Sequence changes in a minibinder designed against an Agenet domain protein

The target was the AGENET DOMAIN (AGD)-CONTAINING P1-like protein of Lotus japonicus.

Target sequence: MSTPPRVYTPGNRVEVMGYEPGFIGSYYEATILTVLDDGRYEVIYKNLVEDEETKIPLKEYLRPQDLRPRPPPVREAIEFKLTQHVDVFINEGWWIGAVAAKDMDRSVYLVYFESTGKAAEYDSSLVRVHQELINGLWYRSDP

Starting binder sequence: MRFIPPDKVLELLPEEERQPSRDQVAAGAARHGGKVPINKAAIYLARTTGRPLDEMRAELLEAADQ

Folding the sequences together gives this model.
């Protein structure tokens, strides 16, 4: 097998998927800047910066398997169900968890993160449906 | 991208978290020629310690300059 097939082009919006221990279940928004001859991509992160004072966006060289396309936008409001997998926006990226409780009068979800074994409350605006890309098709999480 | 030695990442953890974190930090370093990207280290430290990401990033940058 020579060079892997090209999947992305400059300007494509992607998410960097954490696969390292301690980062599994994370999705960080980025944009493709450069396609390298060795099959890697240079990306620029939307939210991560190299230096907090200068606000210079972070760049990284990544393999195709470290990336996924930006998930389809969700147009409708969703009330997530108990046990449903969701992503929560924490530390400038999305982290998968599961709904452990909800209080919709206060617009909050209690979300449990298997990665840390901890739960915390988040405003519903920080929560999105978890989506998986399998064989080119997007699937939403379902309880 | 700024990088930091794995030992300096571990030094920013509470003592009881250093040994359990050693393999994860080493795995991050292995992807990048033996040093950890500061952006990845900051995220790991923020999750592990519960401290803010921007605080952890600043401490890592200071440690990297030593």
């Amino acid at each position: 097998m020579s060079t892997p097939p090209r999947v992305y082009t400059p300007g494509n919006r992607v998410e960097v998927m954490g696969y390292e221990p301690g980062f599994i279940g994370s999705y960080y928004e980025a944009t493709i800047l450069t396609v390298l001859d060795d099959g890697r991509y240079e990306v620029i992160y939307k939210n991560l910066v190299e230096d907090e004072e200068t606000k210079i966006p972070l760049k990284e060289y990544l393999r195709p398997q470290d990336l996924r396309p930006r998930p389809p936008p969700v147009r409708e409001a969703i009330e997530f169900k108990l046990t449903q997998h969701v992503d929560v926006f924490i530390n400038e990226g999305w982290w998968i968890g599961a709904v452990a409780a909800k209080d919709m009068d206060r617009s909050v979800y209690l979300v449990y993160f298997e990665s840390t074994g901890k739960a915390a409350e988040y405003d519903s605006s920080l929560v999105r449906v978890h989506q998986e890309l399998i064989n080119g098709l997007w699937y939403r999480s379902d309880p | 991208m700024r990088f930091i030695p794995p030992d300096k990442v571990l030094e920013l953890l509470p003592e009881e978290e250093r040994q359990p974190s050693r393999d994860q930090v080493a795995a991050g370093a292995a992807r990048h020629g033996g040093k950890v990207p500061i952006n990845k280290a900051a995220i790991y430290l923020a999750r592990t310690t519960g401290r803010p990401l921007d605080e952890m990033r600043a401490e890592l940058l200071e440690a990297a300059d030593q």

All structures and outcomes below were predicted by computation, and none was measured in an assay.

The first design changed N39->Y in helix 3 of the binder, and the modelled interface improved. Asparagine had rested against target L58. Tyrosine kept that contact, reached target L48 and E60, and hydrogen-bonded to E60, while binder K40 gained a salt bridge to target E20. A ring tipped with a hydroxyl probably suited this meeting of leucines and an acid. The design became the parent sequence, the one on which further changes were made.

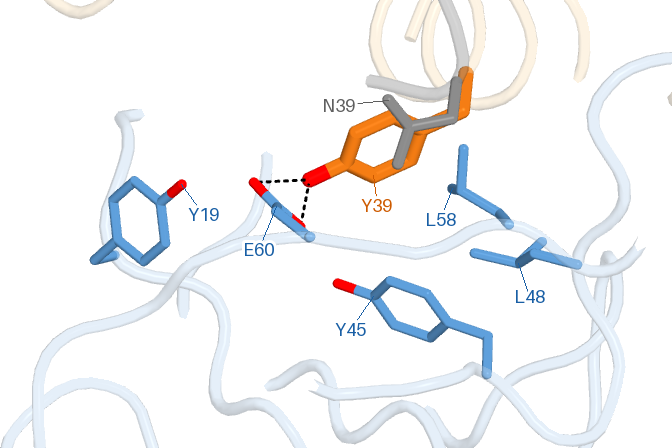
N39->Y with target L48, L58 and E60, showing the old side chain in gray, the new in orange and target residues in blue. Here and below, any dashes link polar atoms that lie close in one sampled model; the text follows the consensus of the predictions, so the two can differ.

H32->V, in helix 2, gave a poorer predicted binder. Histidine had only grazed target E60, and with valine the binder could not be placed reliably. So marginal a contact did not explain the loss, although valine's low helix propensity may have contributed. The parent sequence was kept.

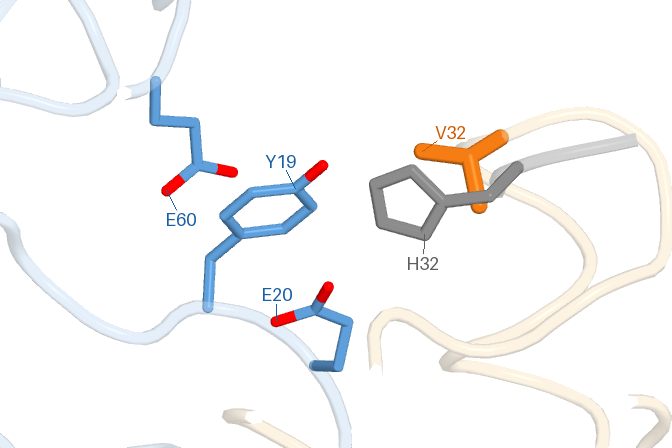
H32->V with target Y19, E20 and E60.

A design combining R31->Q, Y39->F, I43->V and L61->E was far less likely to bind, by the model, and was discarded. In the parent sequence, binder R31 lay against target Y19 and formed a salt bridge with D66, while binder I43 sat among target F23, Y28, L48 and W95. The changes removed the arginine's charge and the hydroxyl of Y39, shortened I43, and put an acid near target E50 and D51. No dependable complex emerged, and no single change could be blamed.

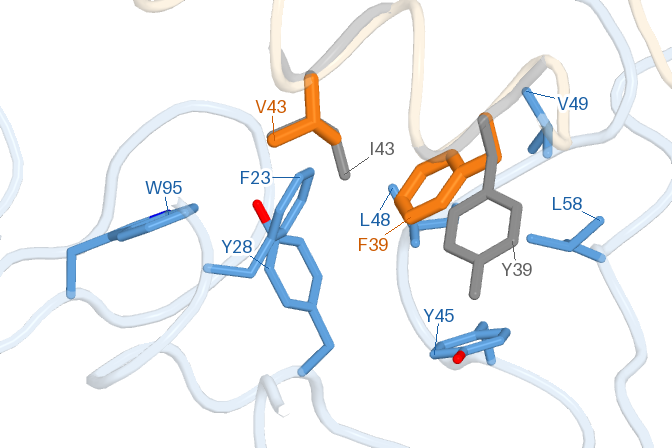
Y39->F and I43->V laid onto the earlier design's pose, with target F23, Y28, L48, L58 and W95.

With R31->Q, Y39->W, K40->E and R47->K together, the modelled interface deteriorated sharply. Binder K40 had paired with target E20 and hydrogen-bonded to Y19, so glutamate there may have turned attraction into repulsion. Tryptophan also lacked the hydroxyl of Y39, and lysine replaced an arginine that touched target W95 and S115. The binder's position was uncertain and these effects could not be separated. The changes were dropped.

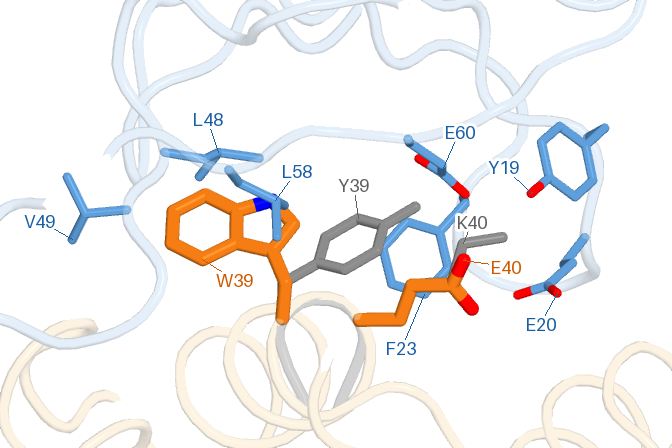
Y39->W and K40->E laid onto the earlier design's pose, with target Y19, E20, L48, L58 and E60.

R47->L, in helix 3, left the modelled interface essentially unchanged. Leucine lay against target W95 as arginine had, but gave up the hydrogen bond to target S115. Neither that bond nor the positive charge therefore seemed essential. The parent sequence retained arginine.

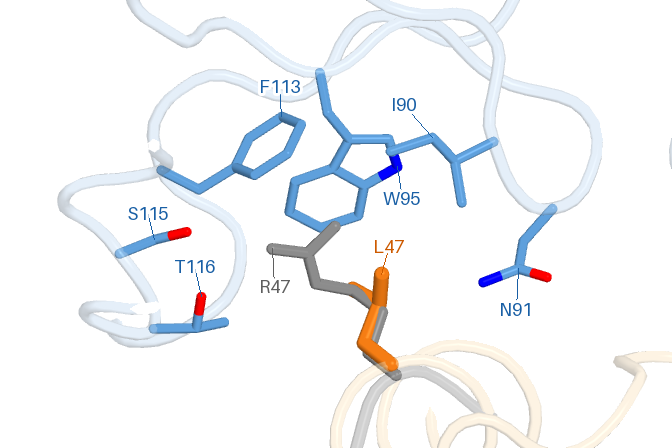
R47->L with target W95 and S115.

The combination of Y39->F, I43->V, A46->S and L61->G made a much poorer predicted binder and was set aside. Binder A46 had only skirted target N91, as L61 had target E50 and D51, but serine and glycine could have weakened their helices. The design had no reliable placement. It shared Y39->F and I43->V with an earlier combination that fared similarly, which cast suspicion on that pair without isolating either.

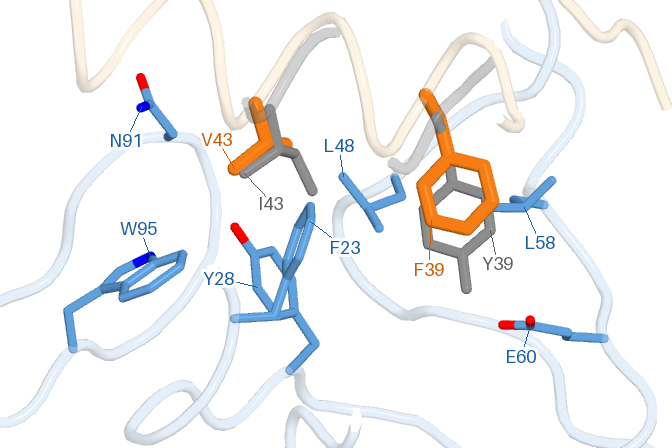
Y39->F and I43->V with target F23, Y28, L48, L58, E60 and W95.

L61->M, in helix 4, made no appreciable difference to predicted binding. Both side chains only brushed target E50 and D51, so exchanging one nonpolar residue for another at this margin probably mattered little. Leucine stayed.

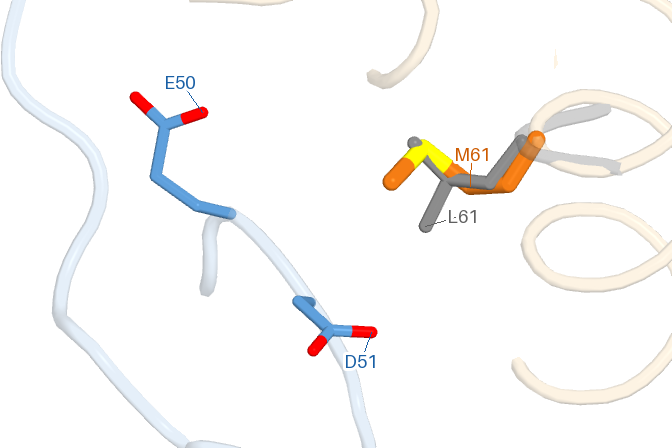
L61->M with target E50 and D51.

After I43->Y, the binder was much less likely to bind, by the model. Isoleucine in helix 3 had fitted into the hydrophobic cluster of target F23, Y28, L48 and W95, whereas the tyrosine design found no convincing position. The larger, polar-tipped ring was probably more than the site could accommodate. The change was not kept.

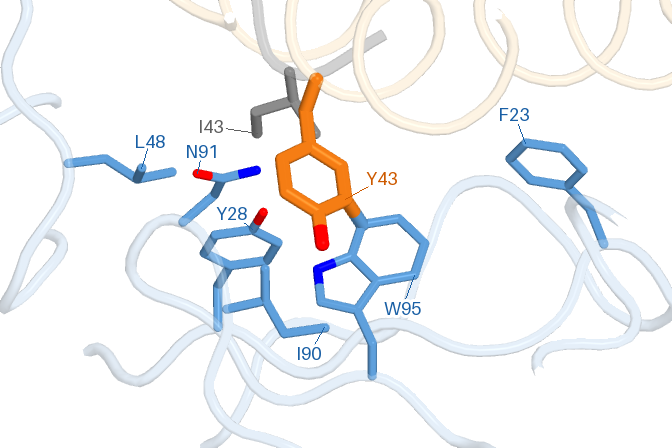
I43->Y with target F23, Y28, L48 and W95.

A46->Y, also in helix 3, caused a large deterioration of the modelled interface and was not adopted. Alanine had made only glancing contact with target N91, and no trustworthy complex was obtained with tyrosine. The sparse contact may have reflected a narrow gap with no room for a ring.

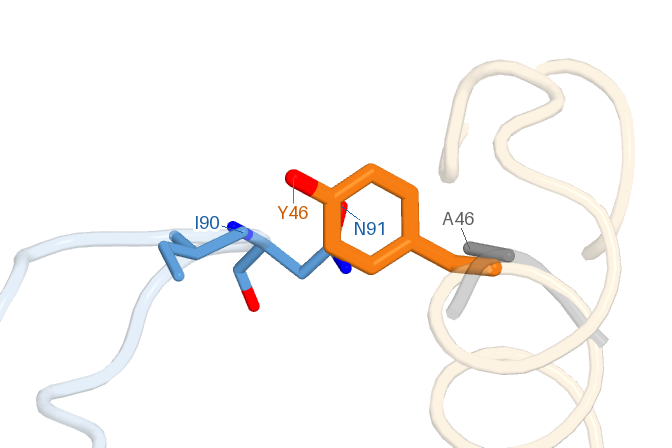
A46->Y laid onto the earlier design's pose, with target I90 and N91.

R47->M produced a better predicted binder. Methionine gave up arginine's hydrogen bond to target S115, kept W95, and also reached target I90, N91 and T116. Elsewhere, binder R31 came to lie against target E20. Since leucine had been neutral here, nonpolar character alone seemed insufficient, and methionine's longer, flexible chain probably followed the surface more closely. This design became the parent sequence.

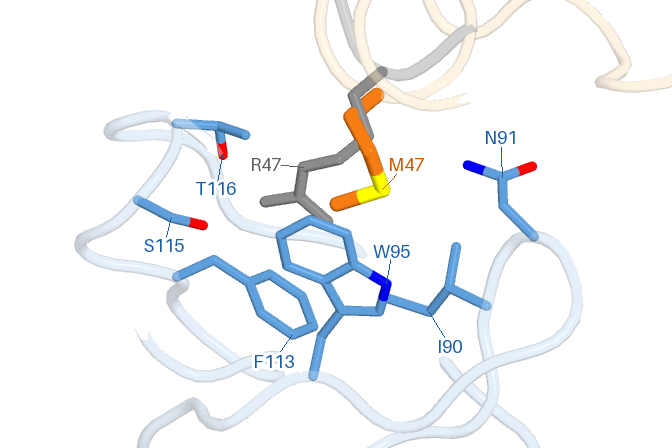
R47->M with target I90, N91, W95, S115 and T116.

With G28->I, in helix 2, the modelled interface improved greatly. Glycine had scarcely met target E20, whereas isoleucine settled against both E20 and F23, and binder H32 gained a hydrogen bond to E20. The new side chain probably filled empty space beside the target loop, and replacing glycine may also have steadied the helix. The change was carried forward.

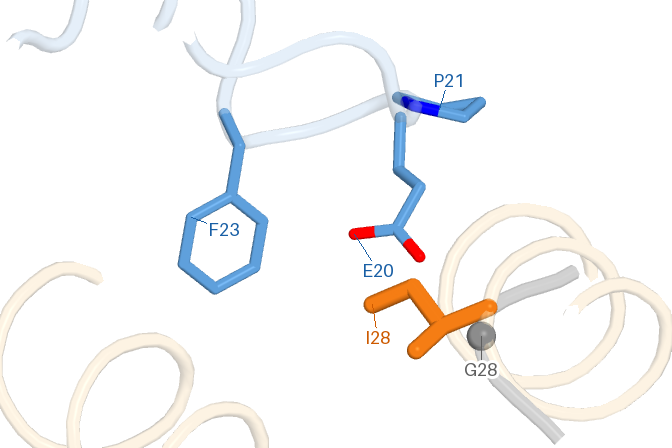
G28->I with target E20, P21 and F23.

A design with R2->K, S21->N, K40->M and D65->R was more likely to bind, by the model. Binder positions 2 and 65 had lacked stable target contacts, but K2 now formed a salt bridge with target E50, and R65 with E53. Binder M40 still lay against target E20 and F23, without lysine's salt bridge, and N21 stayed clear of the target as serine had. Binder M1 traded its contact with target E60 for a backbone hydrogen bond to D51, binder Q24 bonded to the backbone of target G22, and binder I28 shifted from target E20 and F23 to P21. The gain could not be assigned to one change, and all four entered the parent sequence.

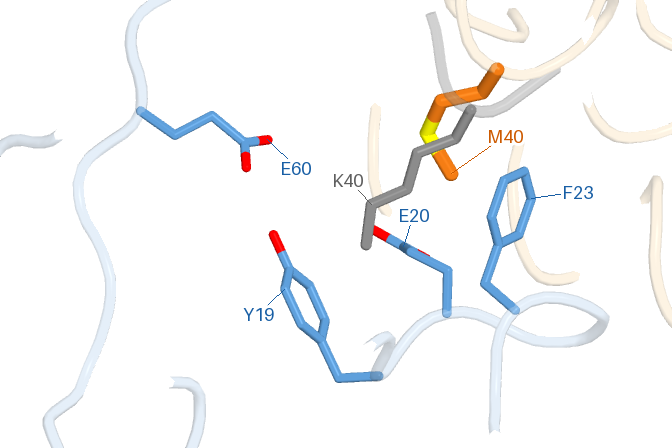
K40->M with target Y19, E20 and F23.

Reverting R65->D in helix 4 left predicted binding about the same. The salt bridge to target E53 disappeared, as did the contacts of binder M1 with target D51 and binder K2 with target E50. These peripheral interactions apparently contributed little, which argued against D65->R as the source of the preceding gain. Arginine was retained.

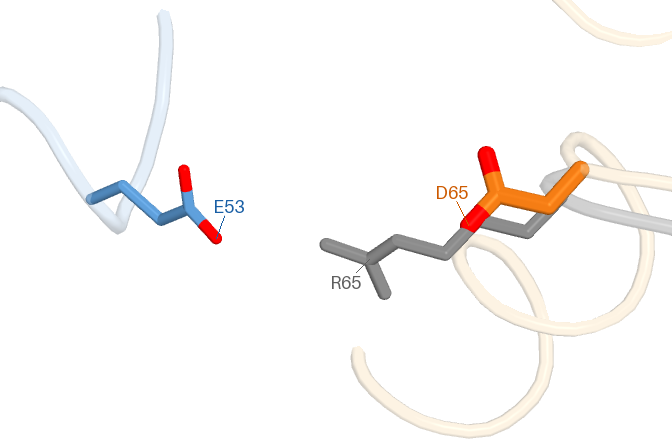
R65->D with target E53.

A27->T, in helix 2, gave neither a better nor a poorer predicted binder. Threonine rested on target P21 just as alanine had, although binder R31 lost a hydrogen bond to the backbone of target Y19. The position appeared to tolerate either small residue, and alanine remained.

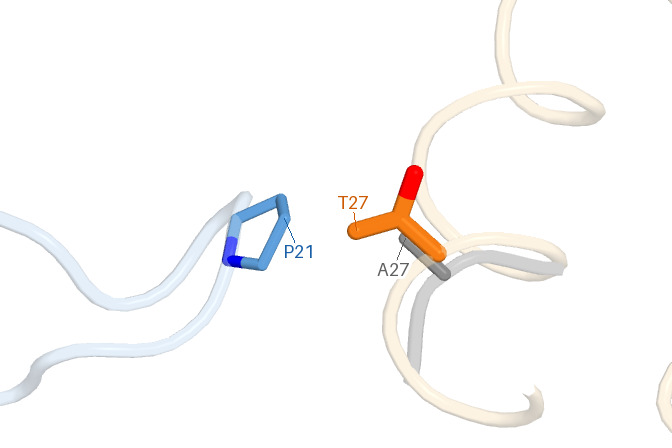
A27->T with target P21.

The modelled interface held steady with R65->L. Leucine made no lasting target contact, while binder K2 switched its salt bridge from target E50 to E53, and the backbone of binder M1 bonded to target E50 instead of D51. This acidic loop seemed to offer interchangeable partners. The parent sequence stood.

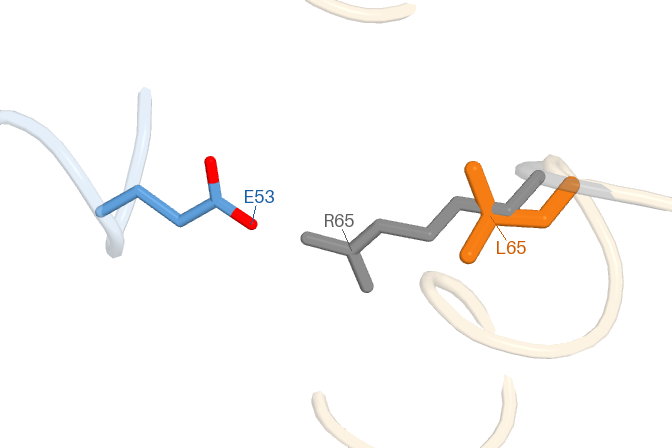
R65->L with target E53.

I43->M yielded a far poorer predicted binder and was rejected. Methionine still touched target F23 and Y28 but lost L48 and W95. Binder M47 gained target F113, while binder M1 and K2 lost their contacts with the acidic loop. Together with the tyrosine result, this suggested that the cluster required isoleucine's compact, branched shape as well as its hydrophobicity.

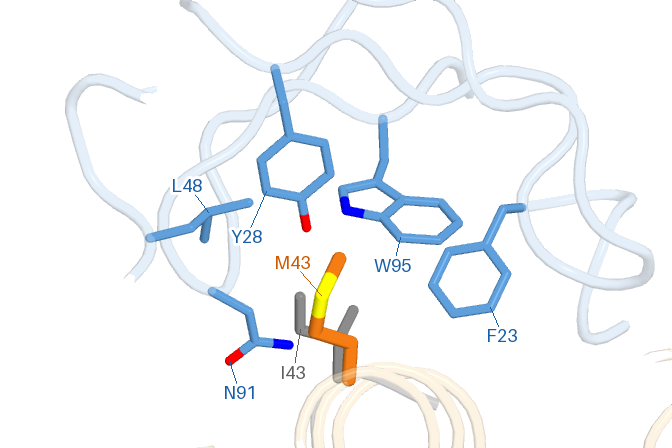
I43->M with target F23, Y28, L48 and W95.

The best design carried R2->K, S21->N, G28->I, N39->Y, K40->M, R47->M and D65->R. It had a confidently modelled interface and was a far better predicted binder than the starting sequence.

Final binder sequence: MKFIPPDKVLELLPEEERQPNRDQVAAIAARHGGKVPIYMAAIYLAMTTGRPLDEMRAELLEAARQ

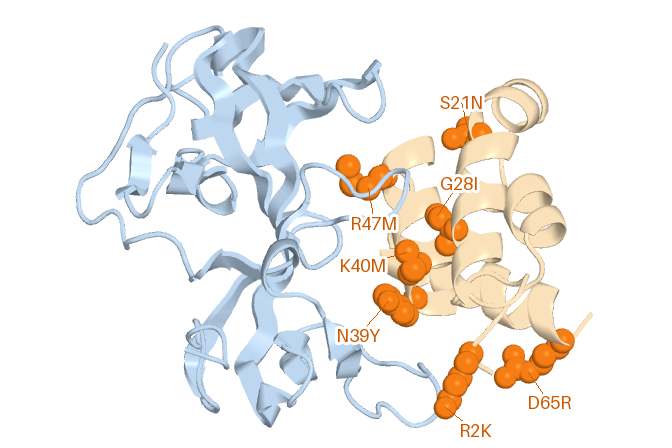
The whole final complex, with the target pale blue, the binder pale orange and side chains that differ from the start as orange spheres.

The predictions favored an interface built on binder helix 3, with isoleucine at 43 among target F23, Y28, L48 and W95. Beside it they favored tyrosine at 39, lying on target L48 and L58 and bonding to E60, and methionine at 47 against target W95. In helix 2, isoleucine at 28 was strongly preferred to glycine, alongside the target loop from E20 to F23. Binder R31 and H32 made polar contacts with that loop, and M40 and Y44 lay against it, although methionine at 40 was never tested alone and Y44 was never varied. Positions 27, 61 and 65 tolerated the single changes tried, and salt bridges to target E50 and E53 appeared dispensable. The predictions disfavored tyrosine or methionine at 43, tyrosine at 46 and valine at 32, as well as every combination that replaced Y39.